Editing a nanobody against a halobacterial Mrr domain protein

The target is a restriction endonuclease type IV Mrr domain-containing protein from Halobacteria, possibly just one domain of it.

Target sequence: MATAARGRWPRHDSVFRLRPKPPHMRHPADRIAALPDAEFAAFVERLGDVWPEYGATASPVTPDGTVELSLARERPGEEPDRALVRVSRSETTVEAVDDFAVLAAERGLEFAVLATVDEVSSDAAARARAAPVELYDGVGLVALARDADVELPDADVDADSEPES

Starting nanobody, numbered sequentially along the chain: QVQLQESGGGLVQAGGSLRLSCAASGSISSFKGAGWYRQAPGKQREFVAISLPYLTSYAGSVKGRFTISRDNAKNTVYLQMNSLEPEDTAVYYCNVMGPLSSYWGQGTQVTVSA

Co-folded model of the target and the binder:
């Protein structure tokens, strides 16, 4: 009848995936990546506050986990200034940077931002530095959100580390 | 810090050719790339061509007729325009992308007569 109230930590101490993750692997970007689609799109829409002169409209989340934020700033007697922010929950490739750079030029965008909740390879980062694209990894994305006072997912919970569901 | 001087515009008959030049003062070894844009009277500025270190792209309306190129020895970017049409009439602007900001030229007029 005495209950083993001990933790449900399994006997997986030799299994690497069950060890506590290093603190840096629990970065707020991981919590953004875990958001349900509707909340992820709402988060991206809030990032529009980084550019307060622009009106911002977020797309629905695409099947590949991307939201596009369309920015427009009115100019008297002229077509609006336009910009595009694309936020992905997947790895950013060199090809994605190149395609986005061409798109930005073709649309005459004032600026183009490509961000991911993930890490960015040195190749993709180098390509973005040589192109008219700002590229942000997960650390940079969190910094953008903080600069705009955009609420981040709950910092108290490590949902990725839950042993059972 | 980068100053741009465009040249090579003028009046040309349809079917003719022109070569635009965009000479940059100072070192261009550090800039990301260069582009050409154009604006006809009463119309919006539109994209013509862009040259980045790893790729080149053109507007559909000029693809196959226009070629962007660079001469590093002269710090100059070119736009070769062949098979010109009256609809190509516009002020053409050079854009050079530096490390911290981009730079625009004053523009050069291209007029294509029927």
């Amino acid at each position: 009848m005495a209950t083993a109230a001990r933790g449900r930590w399994p006997r997986h101490d030799s299994v690497f995936r069950l060890r506590p993750k290093p603190p840096h692997m629990r970065h707020p970007a991981d919590r953004i990546a875990a958001l349900p689609d509707a909340e992820f799109a709402a988060f991206v829409e809030r990032l529009g506050d980084v550019w307060p002169e622009y009106g911002a409209t977020a797309s629905p989340v695409t099947p590949d986990g991307t939201v596009e934020l369309s920015l427009a700033r009115e100019r008297p007697g002229e077509e609006p200034d336009r910009a595009l922010v694309r936020v992905s929950r997947s790895e950013t490739t060199v090809e994605a940077v190149d395609d986005f750079a061409v798109l930005a030029a073709e649309r005459g965008l004032e600026f183009a931002v490509l961000a991911t909740v993930d890490e960015v390879s040195s190749d993709a980062a180098a390509r973005a530095r040589a192109a008219p694209v700002e590229l942000y990894d997960g650390v940079g994305l969190v910094a953008l959100a903080r600069d705009a006072d955009v609420e981040l997912p709950d910092a108290d919970v490590d949902a990725d580390s839950e042993p059972e569901s | 810090q980068v100053q741009l001087q465009e040249s090579g515009g003028g009046l040309v008959q349809a079917g003719g050719s022109l070569r635009l030049s965009c000479a940059a003062s100072g070192s261009i070894s550090s800039f990301k790339g260069a582009g050409w844009y154009r604006q006809a009277p009463g119309k919006q500025r539109e994209f013509v061509a862009i040259s980045l270190p790893y790729l080149t792209s053109y507007a559909g309306s000029v693809k196959g007729r226009f070629t962007i190129s660079r001469d590093n020895a002269k710090n100059t970017v070119y736009l070769q325009m062949n098979s010109l049409e009256p609809e190509d009439t516009a002020v053409y602007y050079c854009n050079v992308m530096g490390p911290l900001s981009s730079y625009w030229g004053q523009g050069t007029q291209v007029t294509v007569s029927a």

Every structure and binding change here is a computational prediction, not an observation.

Should the nanobody edits Tyr54 to Leu and Ser57 to Gly, both in CDR2, go into the affinity-maturation round?

Result: No; they are predicted to undermine binding severely. In the starting design, our baseline, Tyr54 rests against target Arg127 and Ala130, and Ser57 against target Val102. The variant cannot be placed reliably. Losing the ring or loosening the backbone with glycine could each be responsible.

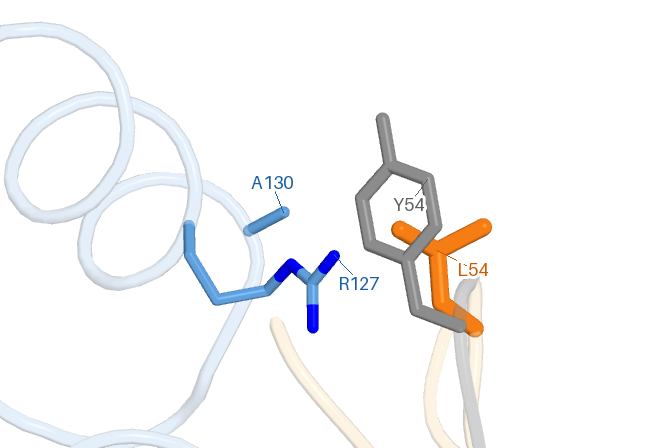
Tyr54 to Leu near target Arg127 and Ala130, with old side chains gray, new ones orange and target residues blue. The close-ups each come from a single predicted structure, whose polar contacts are dashed; only those that persist from model to model count as bonds in the text.

Does Met97 to Tyr, in CDR3, strengthen binding to the target?

Result: No, predicted binding stays about the same. Tyrosine lies against target Pro132, as methionine does. The nanobody shifts and its framework Tyr37 meets target Gly108, without evident benefit. We keep methionine.

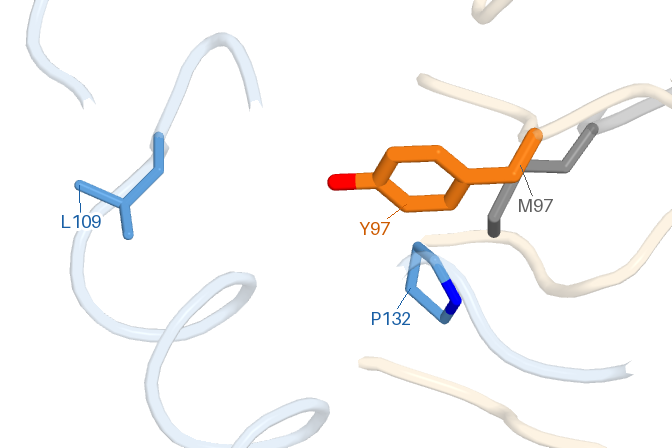
Met97 to Tyr near target Leu109 and Pro132.

If Ile50 to Arg and Leu55 to Ile were adopted in CDR2, would they be worth keeping?

Result: No, modelled binding declines sharply. In the baseline, Ile50 touches target Ala105, while Leu55 touches target Asp98 and Val102. The variant has no dependable pose. A long, charged arginine may fit poorly against a small helical alanine, but this trial cannot separate the two edits.

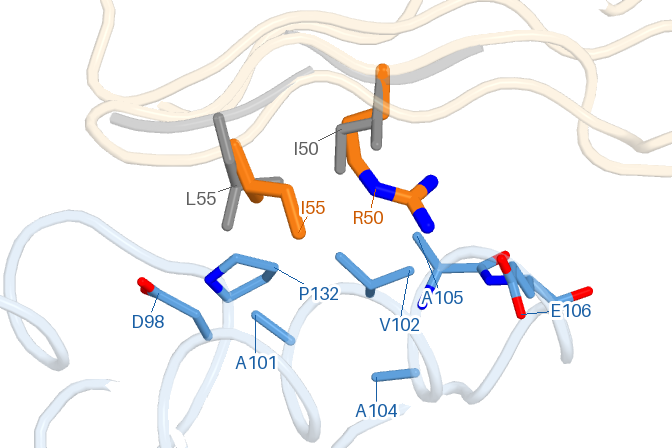
Ile50 to Arg and Leu55 to Ile, laid onto the baseline pose near target Asp98, Val102 and Ala105.

Should Lys32 to Glu, in CDR1, go forward?

Result: No; it is expected to weaken binding greatly. Lys32 lies along target Arg129, Ala130 and Ala131 and hydrogen-bonds to the Ala131 backbone. With glutamate, no convincing complex emerges. Lysine can donate a hydrogen bond to a backbone carbonyl and glutamate normally cannot, which may explain the loss.

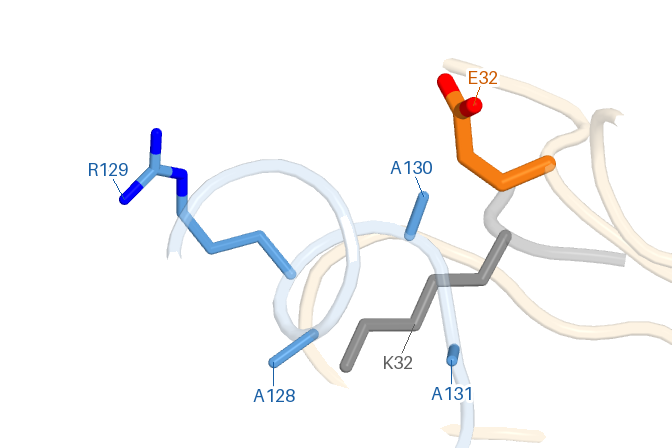
Lys32 to Glu, laid onto the baseline pose near target Arg129, Ala130 and Ala131.

Does Tyr54 to Arg strengthen binding?

Result: No, predicted binding gets much weaker. The tyrosine's contacts with target Arg127 and Ala130 give way to an uncertain pose. Putting a positive charge beside Arg127, while removing the ring, is a plausible cause.

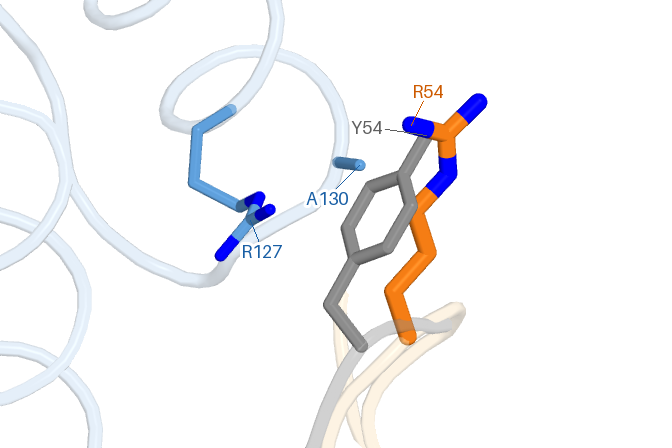
Tyr54 to Arg near target Arg127 and Ala130.

Would Met97 to Arg be worth keeping?

Result: Yes, modelled binding improves. Arginine retains the contact with target Pro132 and adds a hydrogen bond to the backbone of target Leu109. The pose shifts, and nanobody Lys32 also reaches Pro132. Methionine and tyrosine both touch the proline without making that bond, so the bond may be what helps. Arg97 enters the baseline.

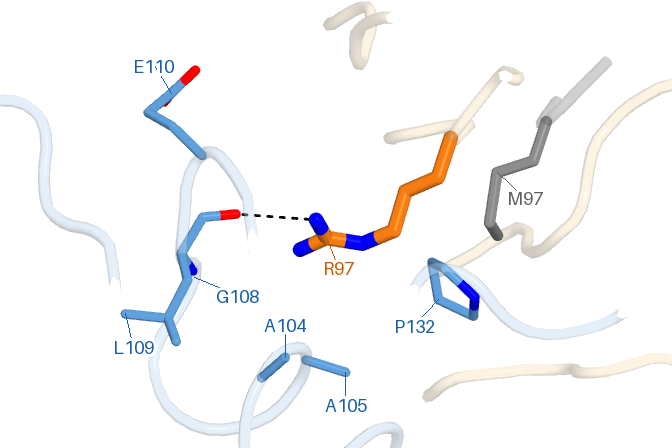
Met97 to Arg near target Leu109 and Pro132.

Should Ile50 to Ala together with Tyr54 to Arg go into the maturation round?

Result: No; the pair is predicted to undermine binding badly. In this baseline, Ile50 meets target Ala105, while Tyr54 hydrogen-bonds to target Asp98 and touches Arg127 and Ala130. The variant finds no trustworthy placement. Since Arg54 alone was already damaging, we learn little about Ala50.

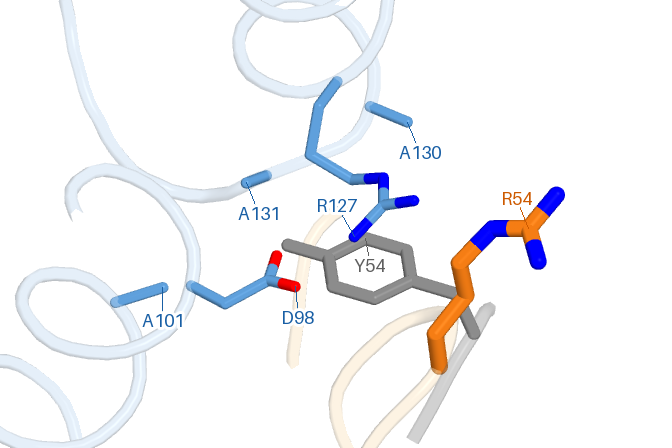
Tyr54 to Arg near target Asp98, Arg127 and Ala130.

Does Ser57 to Val strengthen binding?

Result: No, computed binding is about the same. Both side chains touch target Val102, and nanobody Leu55 loses its contact with target Asp98. A greasier partner for Val102 seems to bring no net gain, so serine stays.

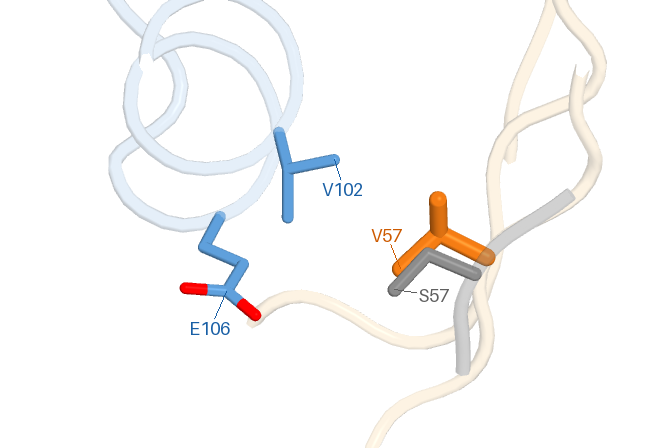
Ser57 to Val near target Val102 and Glu106.

If Leu100 to Arg were adopted in CDR3, would it be worth keeping?

Result: Yes, predicted binding improves. Leucine has no consistent partner on the target. Arginine reaches target Glu134, on a strand, lying against it and forming a salt bridge. Its length and positive charge apparently put an idle position to work. Arg100 joins the baseline.

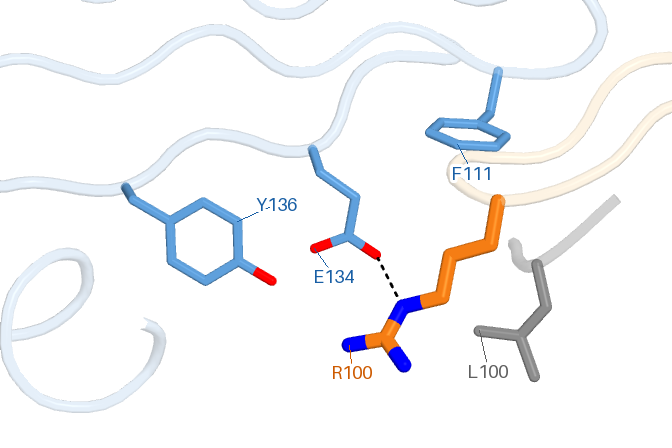
Leu100 to Arg near target Phe111, Glu134 and Tyr136, with the old binder laid onto the new pose.

Should Pro99 to Ile, in CDR3, go forward?

Result: It is optional; predicted binding seems unaffected. Proline only grazes target Phe111, Val133 and Glu134. Isoleucine sits more firmly against Glu134, but a hydrocarbon offers nothing to that residue's charge. Proline remains.

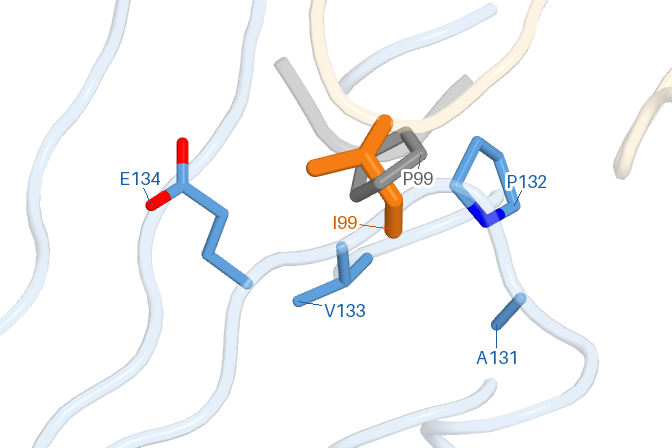
Pro99 to Ile near target Pro132, Val133 and Glu134.

Does Leu55 to Arg strengthen binding?

Result: Yes, it strengthens modelled binding. Arginine preserves leucine's contacts with target Asp98 and Val102 and adds a salt bridge to target Asp99. Its hydrocarbon stem and charged tip seem to suit this partly greasy, partly acidic helix. Elsewhere, nanobody Gln44 meets target Glu79, Leu52 meets target Val102, and Ser57 hydrogen-bonds to target Glu106, although Tyr54 leaves target Ala130. We carry Arg55 forward.

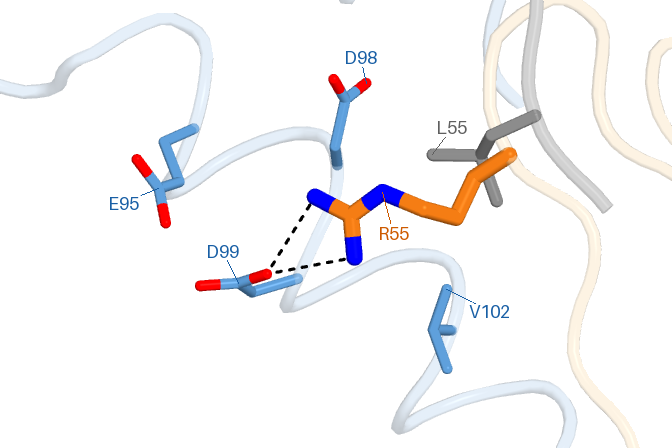
Leu55 to Arg near target Asp98, Asp99 and Val102.

Would Tyr54 to Phe be worth keeping?

Result: Not especially; computed binding barely changes. Tyrosine now touches target Arg127, and phenylalanine touches that residue plus Asp98, Ala101 and Ala131. The wider contact brings no clear advantage, and the hydroxyl appears dispensable here. The baseline retains tyrosine.

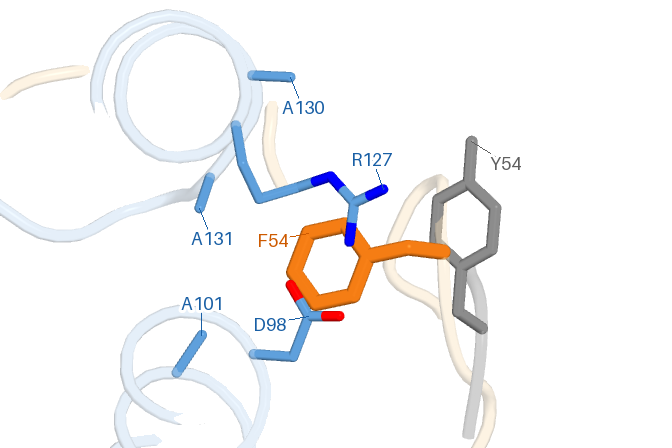
Tyr54 to Phe near target Asp98, Ala101, Arg127 and Ala131.

Should Ser101 to Tyr, in CDR3, go into the maturation round?

Result: It is optional; no real change in binding is predicted. Either residue merely brushes target Glu110, so the larger ring seems to find nothing to grip. Serine stays.

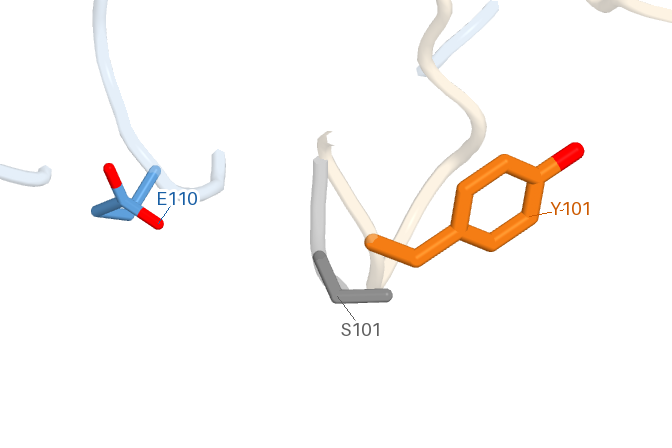
Ser101 to Tyr near target Glu110.

Does Tyr54 to Arg strengthen binding now that the baseline has arginines at 55, 97 and 100?

Result: No, predicted binding gets weaker. This time the complex can be modelled. Arg54 lies against target Arg127, as tyrosine does, but brings two positive charges close together. That supports repulsion as an explanation, and we keep Tyr54.

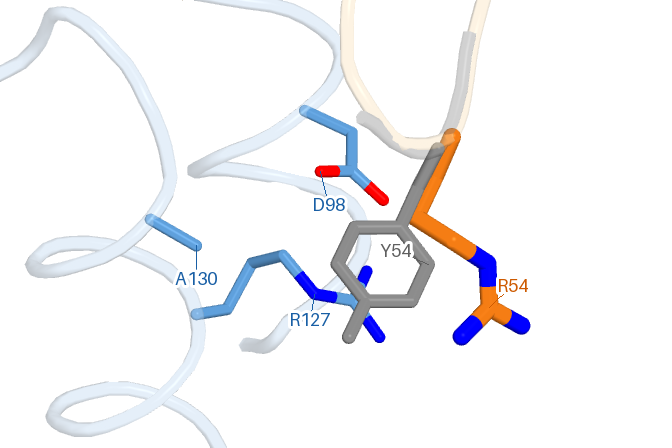
Tyr54 to Arg near target Asp98, Arg127 and Ala130.

If Gly98 to Asn and Ser102 to Gln were adopted in CDR3, would they be worth keeping?

Result: Yes, computed binding improves. Asn98, like glycine, only skims target Pro132. Gln102 brushes target Thr3 and Leu109 as well as Glu110, which serine already grazes. Firmer contacts appear elsewhere: nanobody Pro99 with target Pro132 and Val133, and nanobody Ser57 with target Val102. The loop may settle better, but neither edit can be credited alone. Both enter the baseline.

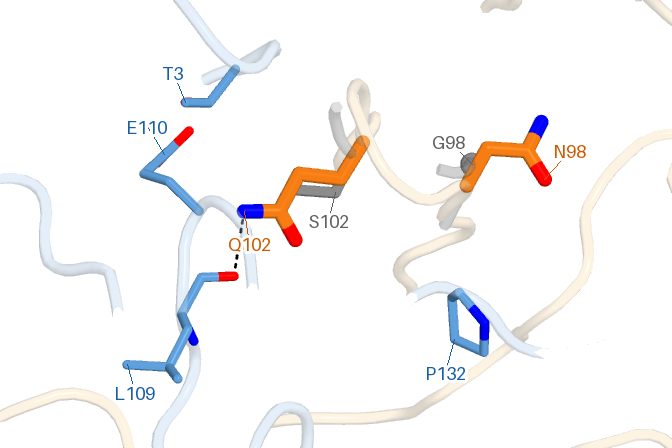
Gly98 to Asn and Ser102 to Gln near target Thr3, Leu109, Glu110 and Pro132, with the old binder laid onto the new pose.

Should Gln102 to Leu go forward?

Result: It is optional; modelled binding seems unaffected. Leucine trades glutamine's glancing contacts for a closer one with target Glu110, and nanobody Tyr54 regains target Ala130. The amide is apparently not essential, but with no gain we retain glutamine.

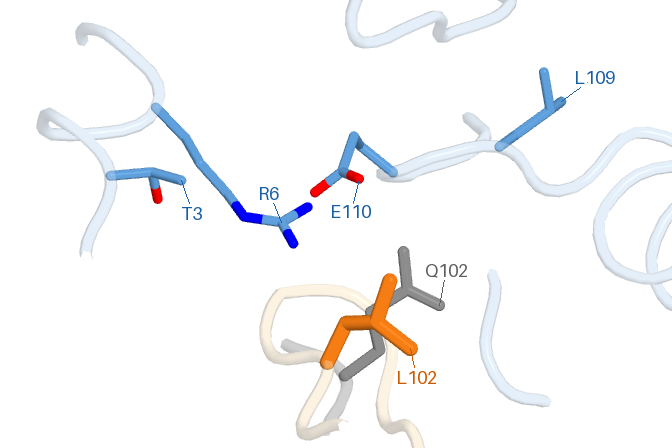
Gln102 to Leu near target Thr3, Leu109 and Glu110.

Do Arg55 to Lys and Asn98 to Ser strengthen binding?

Result: No, predicted binding gets weaker. Lysine keeps the salt bridge to target Asp99 and the contact with Val102, while serine skims target Pro132 as asparagine does. Elsewhere, nanobody Lys32 loses its hydrogen bond to the target Arg129 backbone, and Arg97 loses touch with target Pro132. These indirect losses may explain the decline, though we cannot assign it to either edit. The baseline stands.

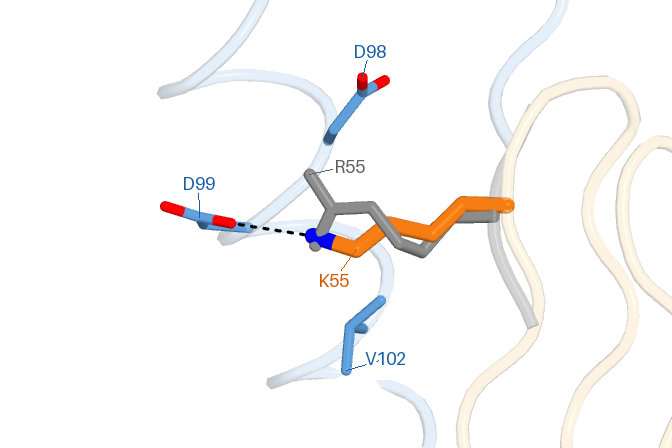
Arg55 to Lys near target Asp98, Asp99 and Val102.

The best design overall carries Leu55 to Arg, Met97 to Arg, Gly98 to Asn, Leu100 to Arg and Ser102 to Gln. It is predicted to bind far better than the start, with a confidently modelled interface.

Final sequence: QVQLQESGGGLVQAGGSLRLSCAASGSISSFKGAGWYRQAPGKQREFVAISLPYRTSYAGSVKGRFTISRDNAKNTVYLQMNSLEPEDTAVYYCNVRNPRSQYWGQGTQVTVSA

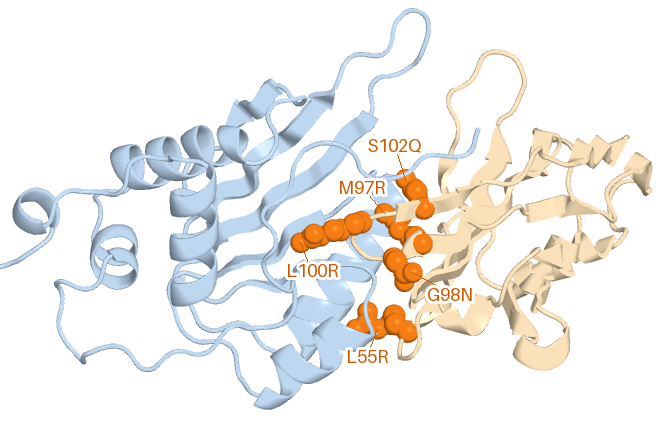
The whole final complex, with the target pale blue, the nanobody pale orange and changed side chains as orange spheres.

So what does this target want from a binder? The predictions favor arginine where it finds a specific partner: at nanobody position 55 for target Asp99, at 100 for target Glu134, and at 97 for the target Leu109 backbone. They also favor keeping Lys32 against the target backbone from Arg129 to Ala131, and an aromatic ring, tyrosine or phenylalanine, at 54 beside target Arg127.

Nanobody Phe47, Ile50, Leu52 and Pro99 supply nonpolar contact around target Val102, Ala105 and Pro132, though their individual importance is not established. Asn98 and Gln102 are favored as a pair, and positions 57, 99, 101 and 102 each tolerate a larger or greasier residue without predicted gain. The predictions argue against glutamate at 32 and arginine at 54, and for caution with Leu54 plus Gly57, Arg50 plus Ile55, and Lys55 plus Ser98.